User: The target is an ATP-binding protein from Streptomyces.

Target sequence: MTAGEARDTVRHLLDGHYAARGGPSGTEVADALLVTSELVTNANRHGGGLTAFSAHVVHGELMLQITDRSPLSPHVLEAERSTPGGFGWALASRLCRTLYVRPLPDGSGKTIVACLPL

Starting binder sequence: MKKLKKKKKELLKEYKKLRKKWQKIYNKFPDPAEEDIQFDNFAKKAHKIQREIFKVEEEEEKEKKR

Modelled complex:
Amino acid sequence: MTAGEARDTVRHLLDGHYAARGGPSGTEVADALLVTSELVTNANRHGGGLTAFSAHVVHGELMLQITDRSPLSPHVLEAERSTPGGFGWALASRLCRTLYVRPLPDGSGKTIVACLPL
Amino acid sequence: MKKLKKKKKELLKEYKKLRKKWQKIYNKFPDPAEEDIQFDNFAKKAHKIQREIFKVEEEEEKEKKR
Repeated sequence: MTAGEARDTVRHLLDGHYAARGGPSGTEVADALLVTSELVTNANRHGGGLTAFSAHVVHGELMLQITDRSPLSPHVLEAERSTPGGFGWALASRLCRTLYVRPLPDGSGKTIVACLPL
Repeated sequence: MKKLKKKKKELLKEYKKLRKKWQKIYNKFPDPAEEDIQFDNFAKKAHKIQREIFKVEEEEEKEKKR
């Protein structure tokens, strides 16, 4: 799954969410799409490939789950927030209300869980 | 320091302007292919602004440790 395909999935989900609430929100869609792009691109370029993607609206928040093939946490590469190769995780951390890593039980990869306010 | 706080405030204003500009384009271009091109332009500018904000926050942390 490309970052563009993931953005399209999130866009359709959010369009439905805001239609039910009487129209589009201002700028929350921009942040949601940006975080989606960064996390999916990170999974494909640095995580050994995206293996699962889900997006849901839960209690007025967008919940993203991005699974890849690397058991290494993104913050290992961004441990000193000034590291150039890791700015996507730092960006997601700034924009998300909640952001954490859930290693797969068998060590075959990880799931990143990101929650953004809507 | 007052200078760092002012710089951060100005960068946050630039980011908000960028988001509003992109939102207007998003509303006009429902075609996914065209939206992706415009989103790439937005994302590049957004990353630059956010990186500058990150630098200001690092300097703020250094000032607190003095």

Expert: All structures and binding outcomes here are predicted, not measured.

User: What is the expected outcome of Q23Y and I53W in the binder?

Expert: Probably much weaker binding. In the starting design, Gln23 rests against target Gly26, and Ile53 grazes target Arg94. With aromatic rings at both positions, no reliable complex emerges. Bulk may be the problem, but either mutation could be responsible. The starting design remains the running best.

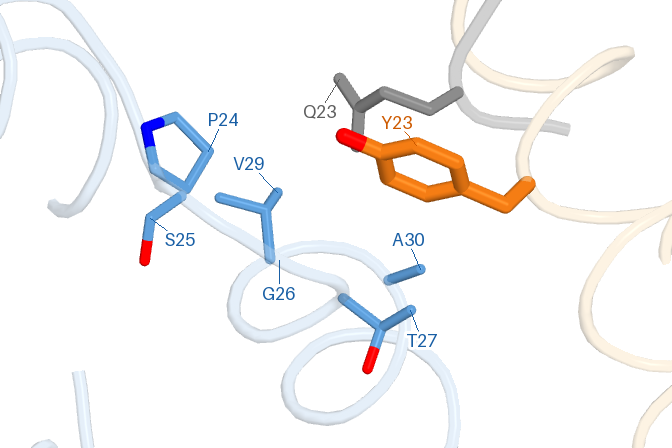
Q23Y near target Gly26 and Thr27, with the old side chain gray, the new one orange and target residues blue. The close-ups each come from a single predicted structure, whose polar contacts are dashed; the text counts only contacts that most of the models share.

User: Is the design with H47W, R51W and E57V expected to keep, gain or lose binding?

Expert: It is likely to lose binding, so it is dropped. Binder His47 hydrogen-bonds to target Glu38, Arg51 lies against target Phe87, and Glu57 forms a salt bridge with target Arg94. All three polar side chains on the second helix become hydrophobic, and the binder can no longer be placed with confidence.

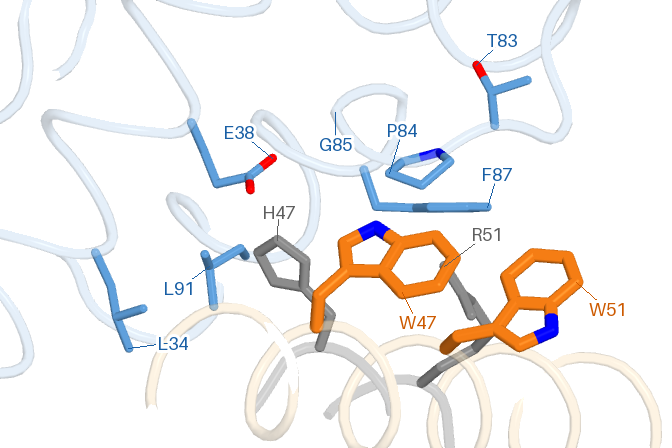
H47W and R51W near target Glu38 and Phe87.

User: Does P32K with E58Y retain, exceed or fall short of the running best?

Expert: It exceeds it in predicted binding and becomes the running best. Binder Glu58 has no stable contact, whereas Tyr58 packs against target Arg81, as aromatic rings often do with arginine. Lys32 gives up proline's faint touch on target Arg11. The tyrosine is a plausible source of the gain, though the two mutations are not separated.

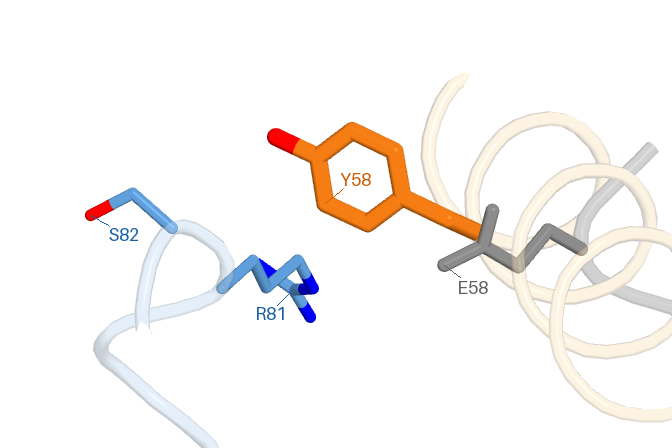
E58Y beside target Arg81 and Ser82.

User: Would Y26L and F42R disrupt binding?

Expert: Yes, predicted binding weakens, and neither is kept. In the binder's loop, Tyr26 touches target Arg11 and Val29 and hydrogen-bonds to Asp15. Leucine has no hydroxyl and settles against target Val29, Ala30 and Leu33. Binder Phe42 covers target Ala30 and Leu34, but arginine finds no lasting contact, suggesting that this nonpolar patch prefers a hydrophobic partner.

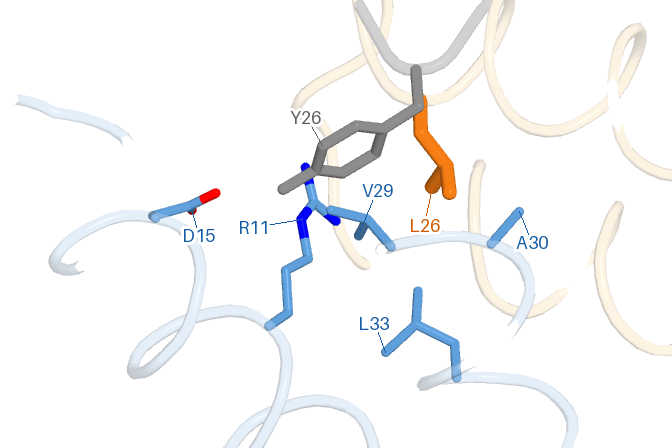
Y26L among target Arg11, Asp15, Val29, Ala30 and Leu33.

User: After E34D and F39W, does the binder attach better?

Expert: No, it is modelled to attach about as before, so the running best stands. Binder Asp34 keeps glutamate's salt bridge to target Arg11 but sits near the like-charged Asp8. Binder Trp39 covers target Arg7, Leu33 and Leu34 as phenylalanine does, missing only Ser37. The larger ring seems to fit without adding anything.

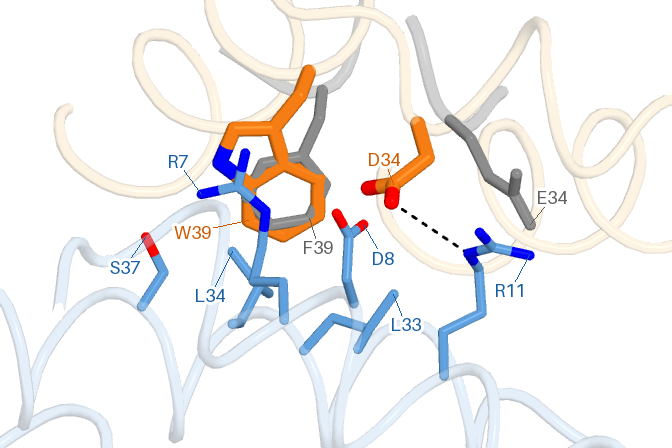
E34D and F39W near target Arg7, Asp8, Arg11, Leu33 and Leu34.

User: What is the expected outcome of N27T, Q50Y and I53E?

Expert: Probably unchanged binding, and they are not carried forward. Binder Gln50 touches target Leu91 and hydrogen-bonds to Arg94, while Tyr50 packs against both and Leu95. Binder Glu53 adds a salt bridge to that arginine, and Thr27, like the asparagine it replaces, only brushes the target. Binder Leu12 and Tyr15 lose contact with target Arg94, which may offset the additions.

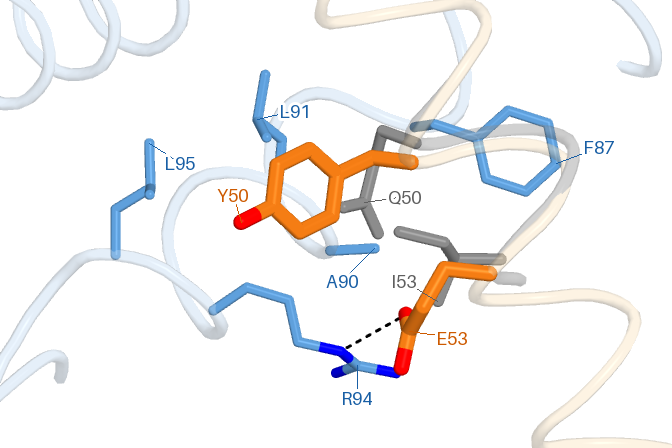
Q50Y and I53E near target Leu91, Arg94 and Leu95.

User: Should Q23R with Y26H keep, gain or lose binding?

Expert: It is likely to lose binding and is set aside. In the running best, Gln23 hydrogen-bonds to the backbone of target Val29 and Ala30. Arginine bonds to the backbone of target Ser25 instead, binder His26 holds none of tyrosine's contacts, and the binder shifts. Glutamine's amide can both accept and donate hydrogen bonds, which may suit the start of this target helix.

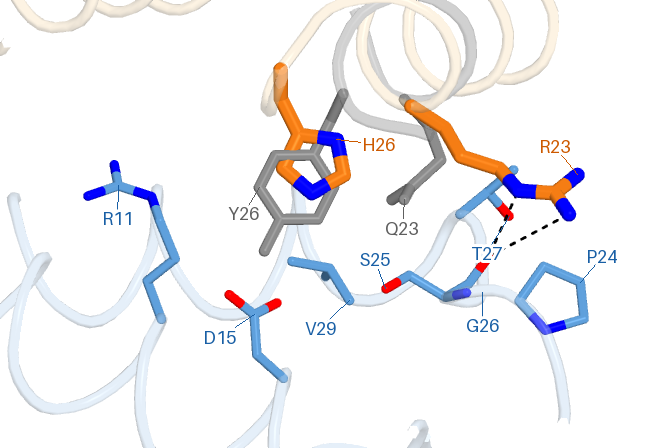
Q23R and Y26H near target Asp15, Ser25 and Val29.

User: How does the design with A46R and R51Q compare with the running best?

Expert: It falls far short in predicted binding and is discarded. Binder Ala46 sits against target Leu34, and Arg51 against target Phe87. The variant has no dependable placement. A long, charged side chain may not fit where alanine does, although replacing Arg51 could also matter.

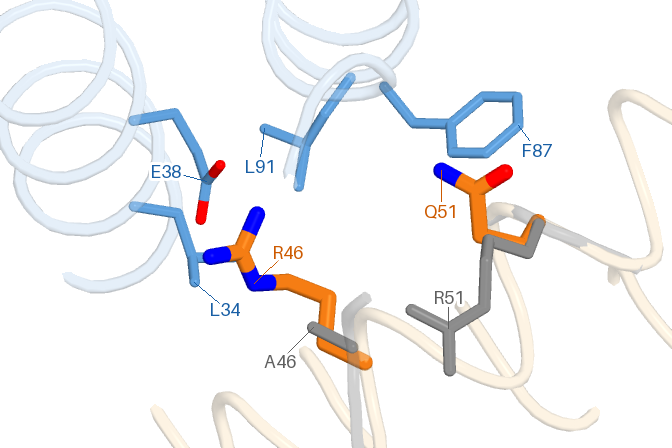
A46R and R51Q laid onto the earlier design's pose, near target Leu34 and Phe87.

User: Would A43R and H47L disrupt binding?

Expert: No, they enhance predicted binding, giving a new running best. Binder Ala43 hardly reaches target Leu34, but Arg43 lies along it and forms a salt bridge with target Glu38. Binder Leu47 gives up histidine's hydrogen bond to that glutamate while adding contact with target Leu91. The pair appears to share the work, arginine meeting the charge and leucine the nonpolar surface.

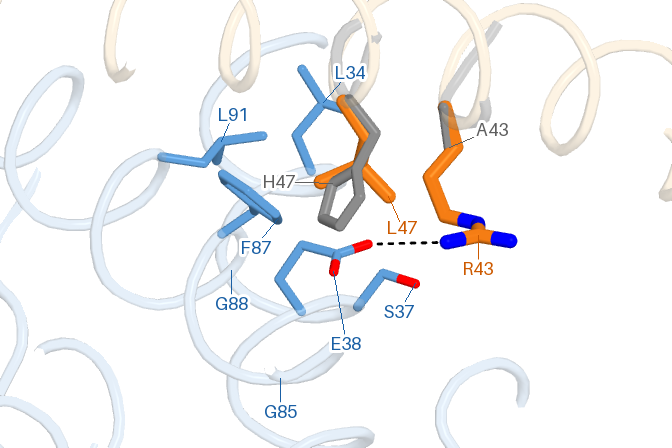
A43R and H47L near target Leu34, Glu38 and Leu91.

User: Does the binder attach better after R19K and K44G?

Expert: No, it is predicted to attach less well, and the running best is unchanged. Binder Lys19 keeps arginine's contact with target Thr27 and salt bridge to Asp31. Position 44 has no steady contact either way. The contacts do not explain the loss, though glycine may destabilize the binder's second helix.

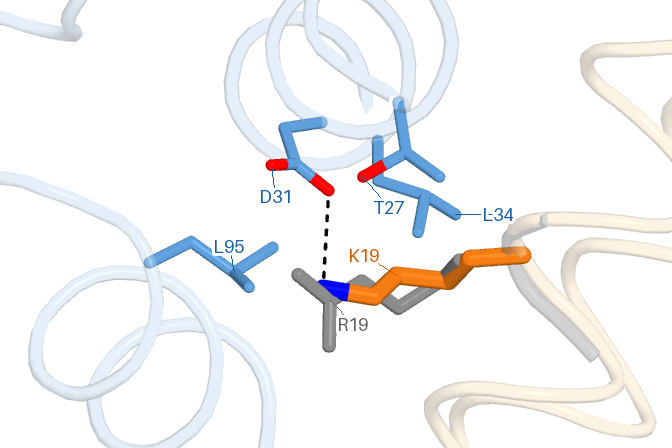
R19K beside target Thr27 and Asp31.

User: What is the expected outcome of Q23E and Q50I?

Expert: Probably much weaker binding, so both are left behind. Binder Glu23 hydrogen-bonds to target Thr27 but loses glutamine's bonds to the Val29 and Ala30 backbone. Binder Ile50 trades the hydrogen bond to target Arg94 for packing against Phe87, keeping Leu91. The lost backbone bonds are a plausible cause, but neither mutation appears alone.

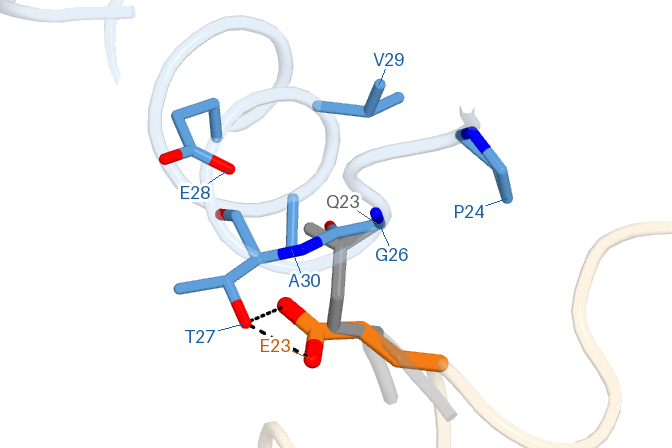
Q23E near target Thr27, Val29 and Ala30.

User: Is the design with K20R, F39Y and R51N expected to keep, gain or lose binding?

Expert: It is likely to lose a great deal and is not kept. Binder Arg20 still touches target Thr27, and Asn51 still touches target Phe87. Binder Tyr39 hydrogen-bonds to target Ser37 and the Leu33 backbone but loses phenylalanine's packing on Leu33 and Leu34. A hydroxyl may suit this patch poorly, though the shorter side chain at 51 could contribute.

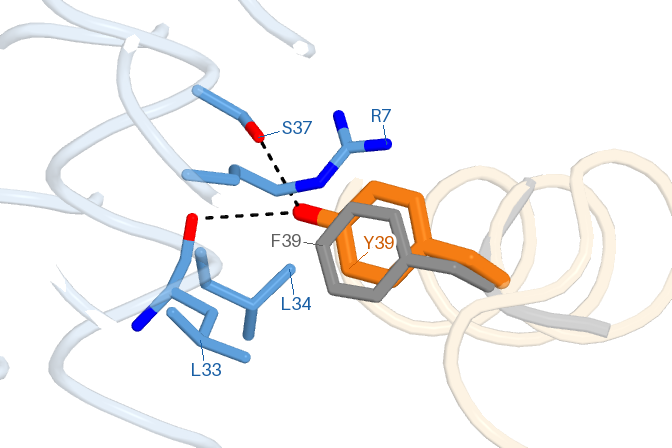
F39Y among target Arg7, Leu33, Leu34 and Ser37.

User: Does the design with L12M, A46E and E57S retain, exceed or fall short of the running best?

Expert: It is predicted to fall far short, so the running best holds. Binder Leu12 and Glu57 both engage target Arg94, and Ala46 meets target Leu34. The variant yields no trustworthy complex. Placing a charge against leucine and removing a salt bridge are both possible causes.

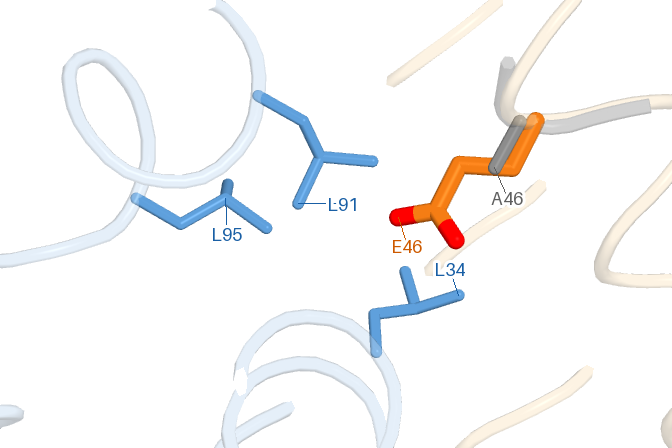
A46E laid onto the earlier design's pose, near target Leu34, Leu91 and Leu95.

User: Would E34R and L47M disrupt binding?

Expert: No, predicted binding looks undisturbed, and the running best stays. Binder Arg34 loses glutamate's salt bridge to target Arg11, but binder Glu35 forms one instead, perhaps compensating. Binder Met47 keeps leucine's contacts with target Glu38 and Leu91 and adds Phe87, so either hydrophobic side chain seems acceptable.

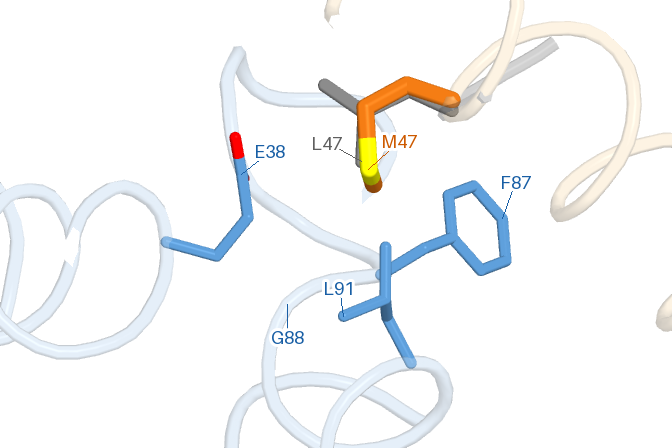
L47M near target Glu38, Phe87 and Leu91.

User: After Y15L, K20L and F39L, does the binder attach better?

Expert: No, predicted binding is about the same, and none is adopted. Binder Tyr15 packs against target Arg94 and Leu95, while Leu15 only skims Leu91 and Arg94. Binder Leu20 keeps lysine's contact with target Thr27, and Leu39 retains only target Arg7 among phenylalanine's partners. New contacts elsewhere, including a salt bridge from binder Lys32 to target Asp8, may make up the difference.

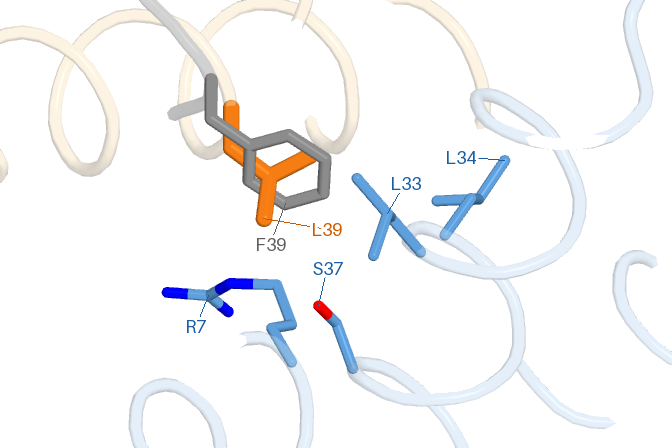
F39L near target Arg7, Leu33, Leu34 and Ser37.

User: What is the expected outcome of R19K, E35R and Q50V?

Expert: Probably much stronger binding, making this the running best. Binder Lys19 keeps the salt bridge to target Asp31, adds a hydrogen bond to Thr27 and touches Ala30. Binder Glu35 has no stable contact, whereas Arg35 pairs with target Asp8, despite the nearby positive Arg11. Binder Val50 exchanges glutamine's hydrogen bond to target Arg94 for packing on Phe87, keeping Leu91. R19K and the similar Q50I also appear in weaker designs, so the credit belongs to the combination.

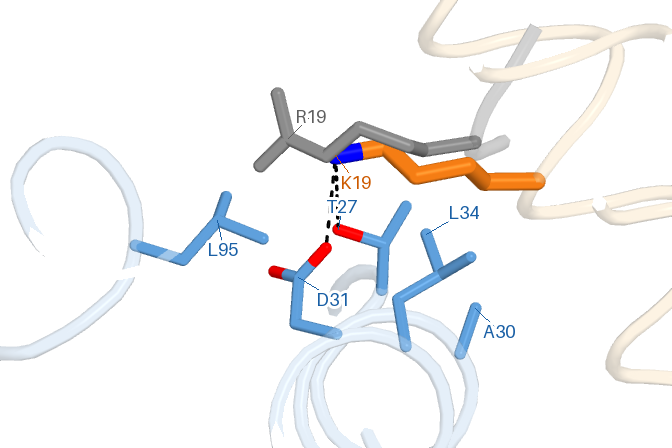
R19K near target Thr27, Ala30 and Asp31.

User: Which design is best overall?

Expert: This last one, which carries R19K, P32K, E35R, A43R, H47L, Q50V and E58Y. Its interface is confidently modelled, and its predicted binding is far better than the starting design's.

Final sequence: MKKLKKKKKELLKEYKKLKKKWQKIYNKFPDKAERDIQFDNFRKKALKIVREIFKVEYEEEKEKKR

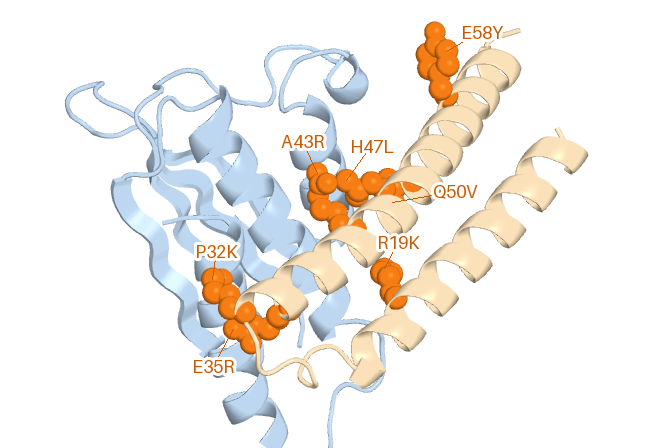
The whole final complex, with the target pale blue, the binder pale orange and side chains that differ from the start as orange spheres.

User: What does this target want from a binder?

Expert: The predictions favor a hydrophobic center bordered by matched charges, though every lesson comes from mutations made in groups. Binder Trp22, Phe39, Phe42 and the small Ala46 cover target Ala30, Leu33 and Leu34, while Leu47, Val50, Arg51 and Phe54 gather around target Phe87. Tryptophan or leucine appears tolerable at 39, and methionine at 47.

Around that center, the predictions favor positive side chains at binder 19 for target Asp31, at 32 and 35 for Asp8, and at 43 for Glu38. Binder Asp36 and Glu57 supply negative charges for target Arg7 and Arg94. Binder Gln23 hydrogen-bonds to the target backbone from Gly26 to Ala30, and Tyr26 reaches target Asp15.

Every design that replaces binder Gln23, Tyr26, Arg51 or Glu57 has weaker predicted binding, so these are best preserved. The predictions also argue against charged side chains at 42 or 46 and, more tentatively, tyrosine at 39 or glycine at 44.